The target was the flagellar assembly factor FliW from an unclassified Candidatus Epulonipiscium, and the chain studied may represent one domain of it. Its site was a largely hydrophobic surface formed by strands and helices, bordered by loops bearing polar and charged residues.

Target sequence: MFFVILIINFLISKRKDPVMQKIIRFNKGILGFEQYKDYLILEDESNGLYYLQVKEEPRIEFIILEPSLFKIHYDPEIHEDYFNDVQATSVDELVMYVIVKLAKNENDITVNMQAPLLINANKRLGTQVIVEGDKYKTREKLKYLLGGVLC

The starting design was a helical minibinder of 93 residues: MPGRTEAEIKEIVKEAREESKKRVKERRERRYKEVAEKYGFTEEEAKDLLIAQYELLFLLRGAAFKRLLEDNPDVDPEEAKEKFIETMDKVPP

This is the structural model for those sequences.
Amino acid sequence: MFFVILIINFLISKRKDPVMQKIIRFNKGILGFEQYKDYLILEDESNGLYYLQVKEEPRIEFIILEPSLFKIHYDPEIHEDYFNDVQATSVDELVMYVIVKLAKNENDITVNMQAPLLINANKRLGTQVIVEGDKYKTREKLKYLLGGVLC
Amino acid sequence: MPGRTEAEIKEIVKEAREESKKRVKERRERRYKEVAEKYGFTEEEAKDLLIAQYELLFLLRGAAFKRLLEDNPDVDPEEAKEKFIETMDKVPP
Repeated sequence: MFFVILIINFLISKRKDPVMQKIIRFNKGILGFEQYKDYLILEDESNGLYYLQVKEEPRIEFIILEPSLFKIHYDPEIHEDYFNDVQATSVDELVMYVIVKLAKNENDITVNMQAPLLINANKRLGTQVIVEGDKYKTREKLKYLLGGVLC
Repeated sequence: MPGRTEAEIKEIVKEAREESKKRVKERRERRYKEVAEKYGFTEEEAKDLLIAQYELLFLLRGAAFKRLLEDNPDVDPEEAKEKFIETMDKVPP
């Protein structure tokens, strides 16, 4: 994964509100990074992007998006065991994100719709889900999810 | 109750995106050298990172701008285009 390590903190000193940083525990880790359990969710105020950053290795971070940004309805079937991973009794407790795979051309930018992140902010727990079925893919074109061709 | 057609919205979005790309291109080379020197990247690595992040922001904000025009038929399209360009100008290249 060529852009998994995104060192945005070195490029711009615009993440100025550490009080908004909450440590989120991923007891099962994230695929490919299972050794890392503790993450920070950060907003870069200069561009409005959200990042999931490894607490102990800040040079490792993921850009994450909420599926509510998409024009399609994202309604994945999630096995109930994942709700136990984050100690949720209701979906209302949870926020969902998808990890972005960057590319140098907007047409090649994808998001992982098969493996969303499920976060219980009040419990400070997160888990990466493998959604059931084959409806959603690991590399869905972001441009199409946002409503198709812009130009 | 006149609204904008889909073709009119596409043209407005296209013009705004083209102007933003032109402004970014003009300042980009200086930024690559600054990032490479400051953070110990090669200039090619700095270029690749900045381009990739810019492409994401450009896509997201372009989509938001298109939705603004679609959802708000009484917004002045020239004012909206100017605001989109200003917003993108504040994004580091």

The binder's second helix lay across the site, presenting L56, L59 and L60 to the target's aliphatic side chains. Around them, binder residues R17, D48 and E70 formed salt bridges with target E106, K104 and K71, respectively. All structures were predicted, and effects on binding were read from their computed interface scores, not measured. Each mutant was made from the current lead, initially the starting design, and compared with it.

The mutant R17E, L49V, A52L, L59D was far less likely to bind, by the model. It could not be placed reliably, so only the former contacts offered an explanation. Binder R17 had paired with target E106, while L59 had rested against target E106, L142, K143 and L146. Two new carboxylates near that glutamate, one among leucines, could have brought both repulsion and a desolvation penalty.

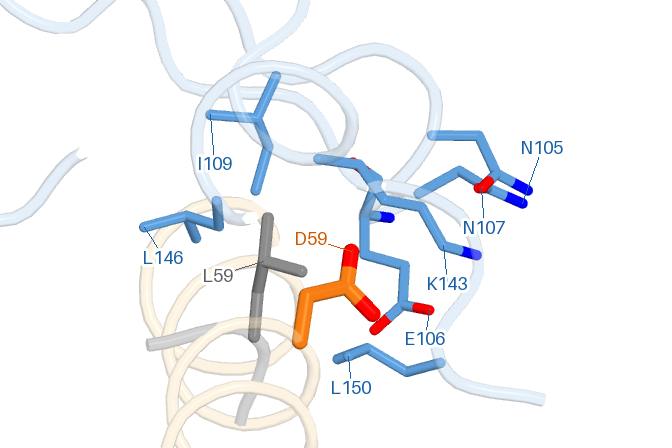
L59D overlaid on the earlier pose near target E106, K143 and L146, with the old side chain gray, the new one orange and target residues blue. These views use one predicted model apiece and draw its polar contacts as dashes; the text goes by what most predictions agree on, which may be fewer bonds.

Together, K14R, D48A, R61S and K83R were predicted to weaken binding greatly, and no dependable complex emerged. In the current lead, K14 touched target C151, D48 paired with target K104, and R61 hydrogen-bonded to the backbone of target N47; K83 had no regular partner. Alanine cannot form a salt bridge and serine lacks arginine's reach, so two polar links may have failed at once.

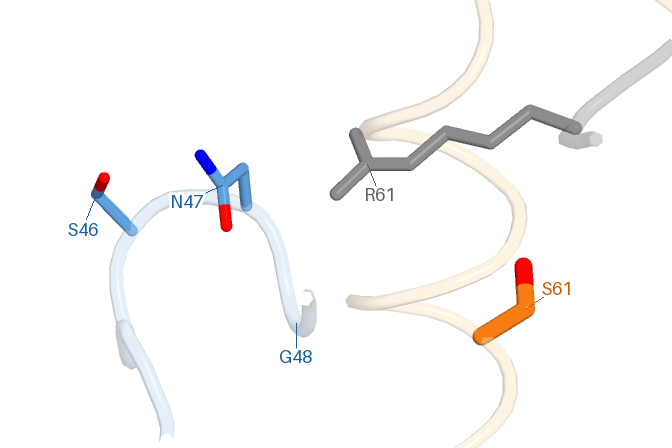
R61S superimposed on the earlier pose beside target S46, N47 and G48.

Predicted binding was sharply reduced by V13L, V35T, L59F and L60D, and the binder's position became uncertain. Its V13 and V35 had made little or no contact, but L60 had nestled against target L65 and L146. Burying aspartate between leucines was a plausible cause, perhaps compounded by a rigid aromatic ring at binder position 59.

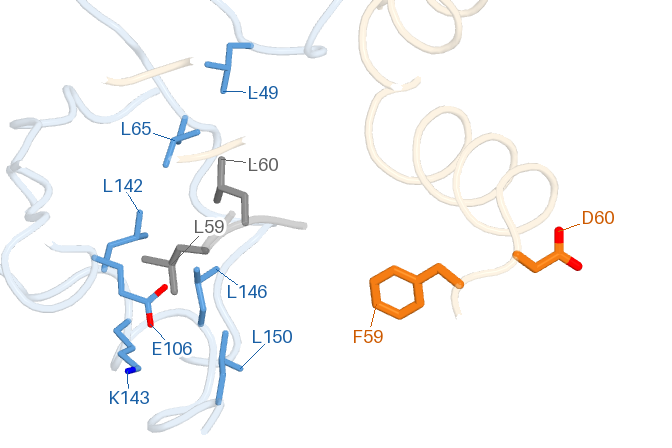
L59F and L60D laid onto the earlier pose among target L65, L142 and L146.

A mutant combining R17Q, I51M, L56F and G62D was far inferior by the score, with no trustworthy binding geometry. Binder L56 had fitted among target L49, I63, V100, L102 and I109, an aliphatic pocket that may have been too tight for phenylalanine. R17Q also removed a charge that complemented target E106, so blame could not be assigned to one substitution.

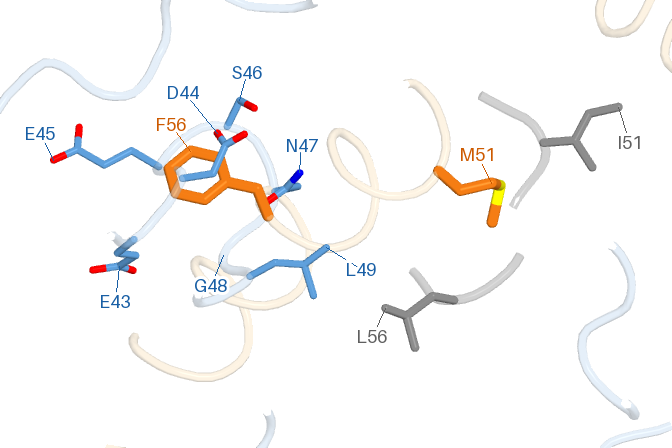
L56F and I51M overlaid on the earlier pose, with target residues E43 through L49.

D48E alone left predicted binding essentially unchanged and was not kept. The aspartate, on the second helix, had formed a salt bridge with target K104, whereas the longer glutamate only grazed target K104 and M1. Binder E55 meanwhile gained packing against target E106. The salt bridge therefore appeared dispensable by itself.

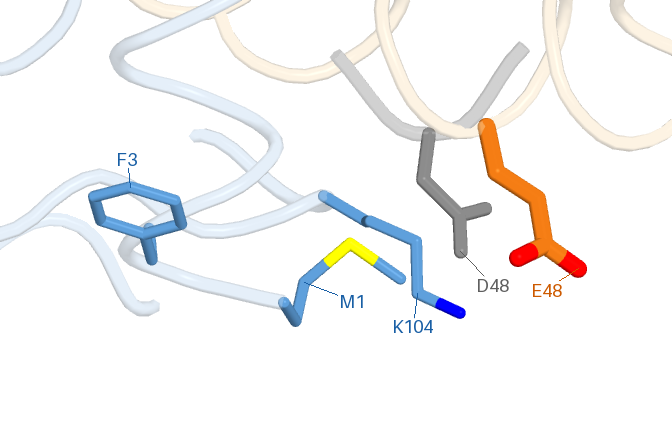
D48E with target M1, F3 and K104.

With Y39F, D48T, Q53N and A63L, the binder was less likely to bind, by the model. Its F39 still touched target F10 but lacked the hydroxyl that had bonded to that residue's backbone, and T48 met target K104 without an ion pair. Binder L63 stayed against target L146, while L60 lost its packing and R61 its hydrogen bond. Added bulk at position 63 may have lifted this part of the helix.

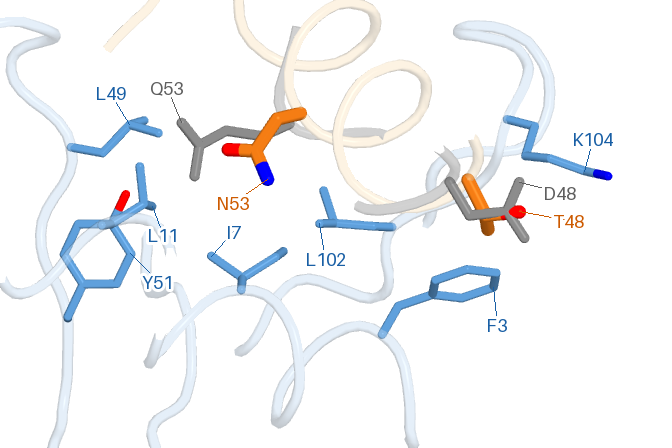
Q53N and D48T near target L49, Y51, L102 and K104.

The single substitution I51T was predicted to strengthen binding, and this mutant became the current lead. Both side chains lay against target K104, but the smaller, more polar threonine may have better suited that charged rim. Farther away, binder V13 gained contact with target L150 and Y39 bonded to the backbone of target L11, suggesting a subtle adjustment of the whole interface.

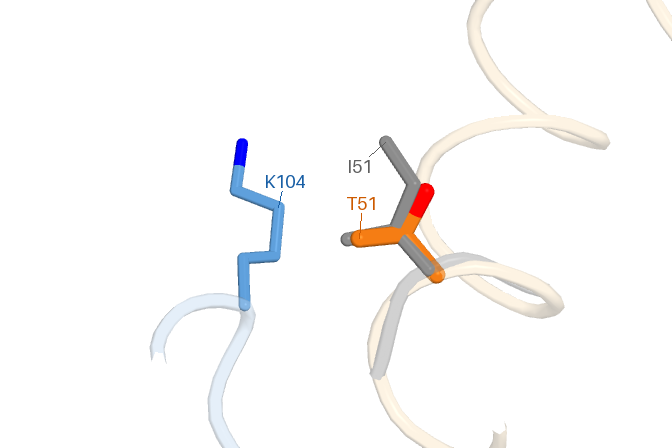
I51T beside target K104.

Introducing R17F, Y39F, L56I and R61K greatly reduced predicted binding. Binder F17 retained contact with target L150 but lost the salt bridge to E106, which binder K21 took over. F39 and K61 lost the hydrogen bonds to the target backbone at L11 and N47. In the pocket, I56 no longer reached target L49 or I63, consistent with a poorer fit for a side chain branched closer to the backbone.

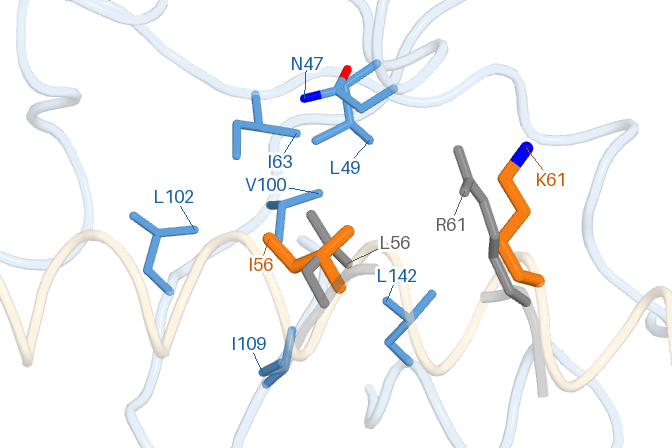
L56I and R61K with target N47, L49, I63, V100, L102 and I109.

The K22R mutant was inferior by the score. Neither residue at this first-helix position made persistent contact with the target, yet binder V13 and K66 both lost their packing against target L150. The contacts did not reveal how so conservative a substitution caused this.

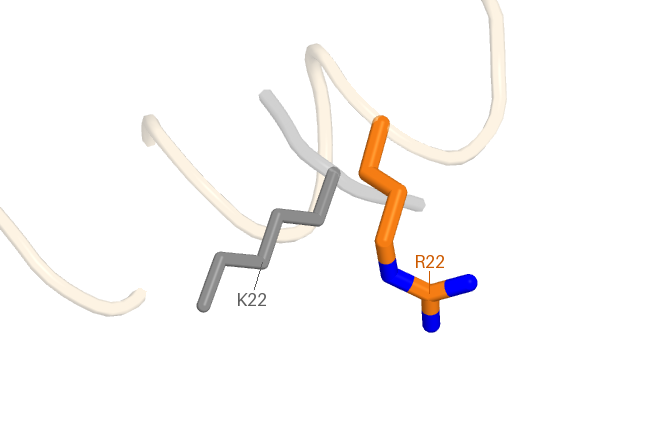
K22R, with no target residue near enough to be drawn.

V35F, E55M, L59T and L60W made the binder far less likely to bind, by the model, and left its placement unresolved. Binder V35 had touched target I8, E55 had bonded to the backbone of target E106, and the two leucines had shared target L146. Shortening one leucine to threonine while enlarging the other to tryptophan probably spoiled their joint fit.

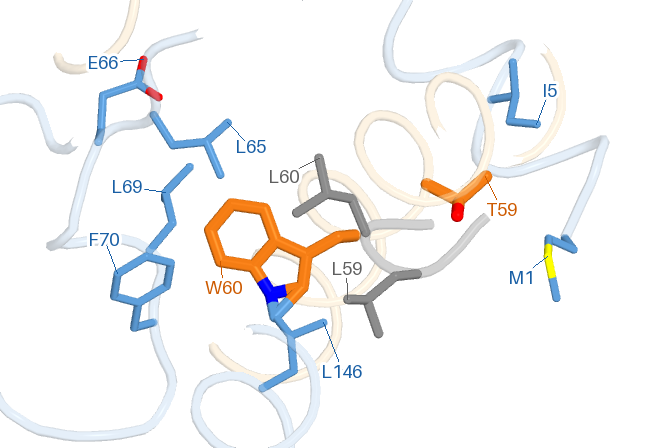
L60W and L59T with target L65, L69, F70 and L146.

Predicted binding was reduced in the mutant K14R, Y39F, E45D, L59V. Binder V59 kept three target neighbours but fell short of L146. R14 lost the contact with target C151, F39 gave up a backbone hydrogen bond, and position 45 remained outside the interface. Binder V13, R17 and K66 also ceased packing against target L150, pointing to a looser hold on the target's C-terminal end.

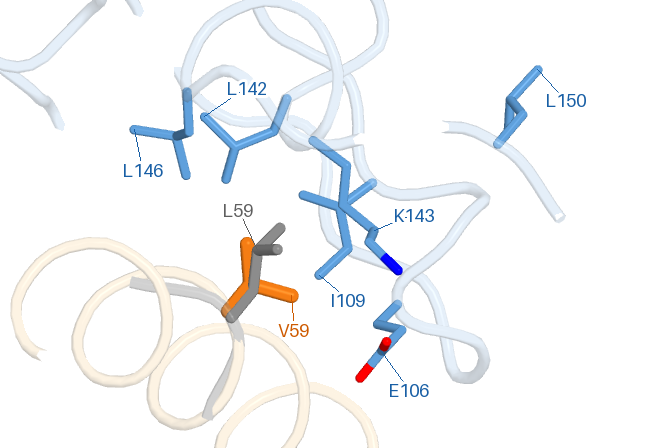
L59V among target E106, L142, K143 and L146.

The mutant R28A, Y32F, E55S, G62S was superior by the score and became the current lead, with T51 retained. Binder E55 had bonded to the backbone of target E106 while holding a negative charge near that residue's carboxylate. S55 bonded instead to the backbone of target K104 and packed against E106. Binder positions 28 and 32 had no stable contacts, and S62, like glycine, merely brushed target L150. Relief of repulsion was thus the likeliest benefit, although E55S was not tested alone. The gain came despite several lost contacts, including the hydrogen bond from binder Y39.

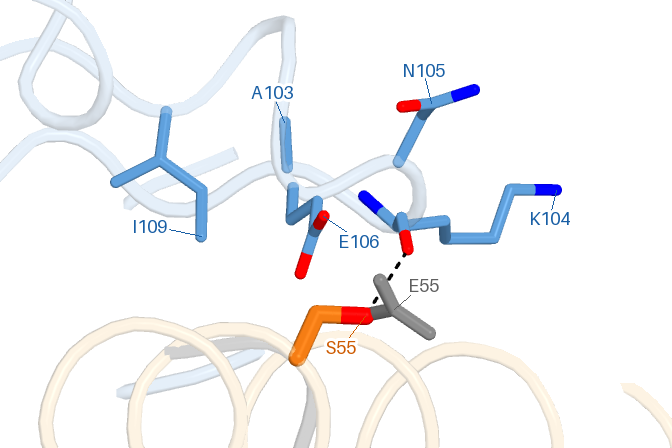
E55S beside target A103, K104, N105 and E106.

S55R was predicted to weaken binding. The arginine bonded to the backbones of target A103 and K104, and binder Q53 gained a hydrogen bond to target Y51. However, no salt bridge formed with target E106, the serine's packing there disappeared, and binder T51 lost contact with target K104. Extra hydrogen bonds apparently did not repay the cost of fitting a long side chain against this loop.

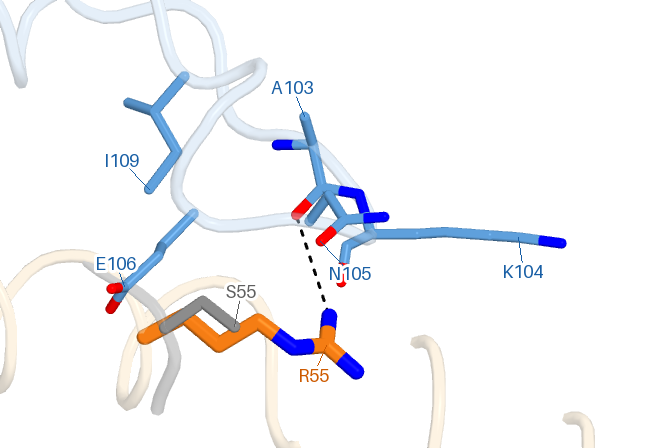
S55R alongside target residues A103 through E106.

With T87S, predicted binding was about the same, and the current lead stood. Neither threonine nor serine at this third-helix position engaged the target. Binder V35 regained contact with target I8 and Y39 its bond to target L11, without evident benefit.

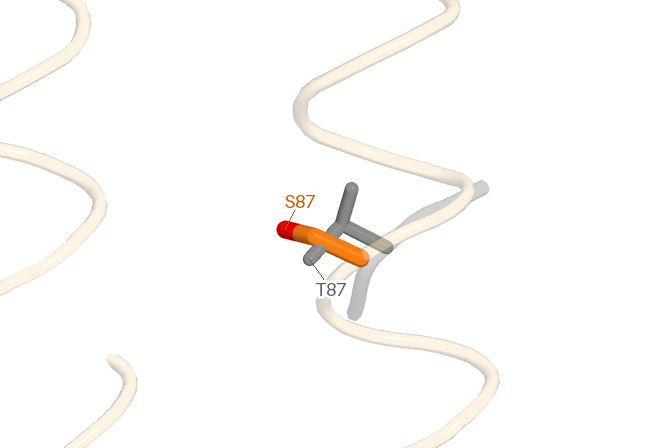
T87S, with no target residue within drawing distance.

The S62K mutant was far less likely to bind, by the model. Where serine had only skimmed target L150, lysine formed a salt bridge with target E106, and the binder shifted. It picked up contacts with target A103 and S46, but its R17 lost both packing and a backbone hydrogen bond at target L150, and F41 parted from target I8. The new ion pair seemed to come at the expense of the overall fit.

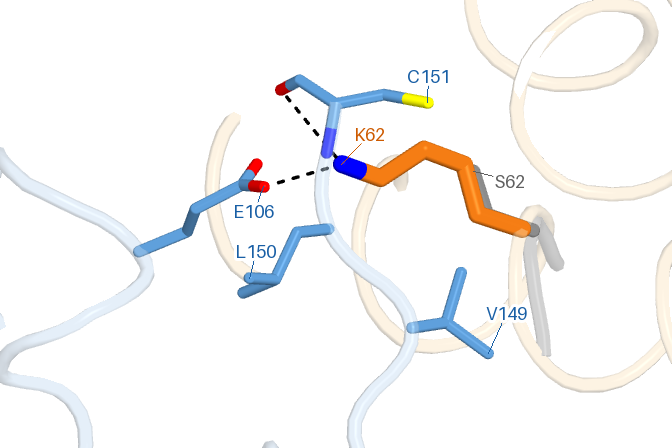
S62K near target E106, V149, L150 and C151.

Combining V13W, L57Q, L59Q and L60W was predicted to weaken binding severely, and no reliable arrangement was found. Binder L57 had lain against target N47 and L49, extending the nonpolar face formed by its neighbouring leucines. Two polar amides and a bulky indole on that face presumably matched neither the chemistry nor the shape of the site.

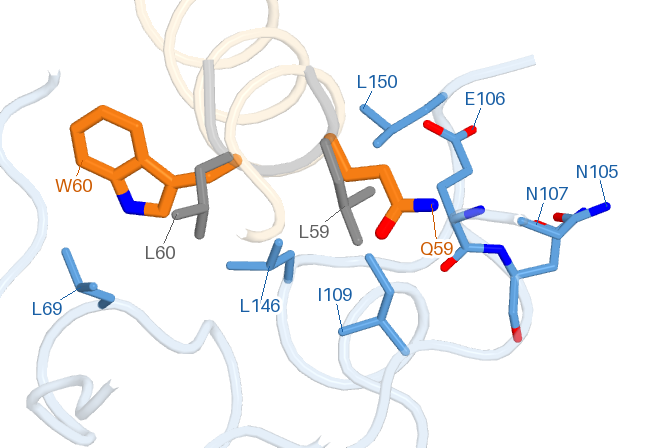
L60W and L59Q superimposed on the earlier pose near target L69, E106 and L146.

P77A made no appreciable difference to predicted binding and was not carried forward. This third-helix position lacked a lasting target contact with either side chain. Binder R17 lost its hydrogen bond to the backbone of target L150, apparently at little cost.

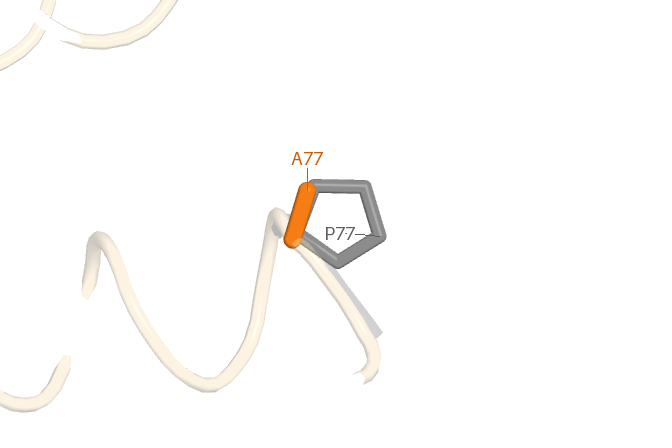
P77A, with no target residue close enough to show.

The best design overall carried R28A, Y32F, I51T, E55S and G62S. It was far superior to the starting design by the score, and its interface was predicted with confidence.

Final sequence: MPGRTEAEIKEIVKEAREESKKRVKERAERRFKEVAEKYGFTEEEAKDLLTAQYSLLFLLRSAAFKRLLEDNPDVDPEEAKEKFIETMDKVPP

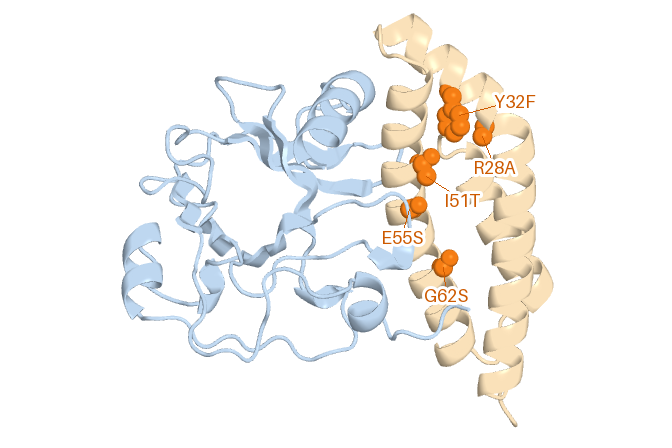
The whole final complex, with the target pale blue, the binder pale orange and side chains that differ from the start as orange spheres.

The predictions favored a helix presenting leucines to the hydrophobic centre of the site: binder L56 in the pocket of target L49, I63, V100, L102 and I109, binder L57 beside it, and binder L59 and L60 around target L146. Every mutant that altered these leucines fared worse, although each carried several substitutions. At the rim, the preferred design used long polar side chains, with binder R17 and E70 pairing with target E106 and K71, and binder R61 and R67 reaching the target backbone at N47, L69 and L146.

Near the target loop from K104 to E106, the predictions favored small, uncharged hydroxyl residues: threonine at binder position 51 and serine at 55, with position 62 also kept small. They argued against placing acidic groups beside target E106, putting polar or aromatic residues on the leucine face, and adding long basic side chains that gained a hydrogen bond or salt bridge while disturbing the surrounding packing.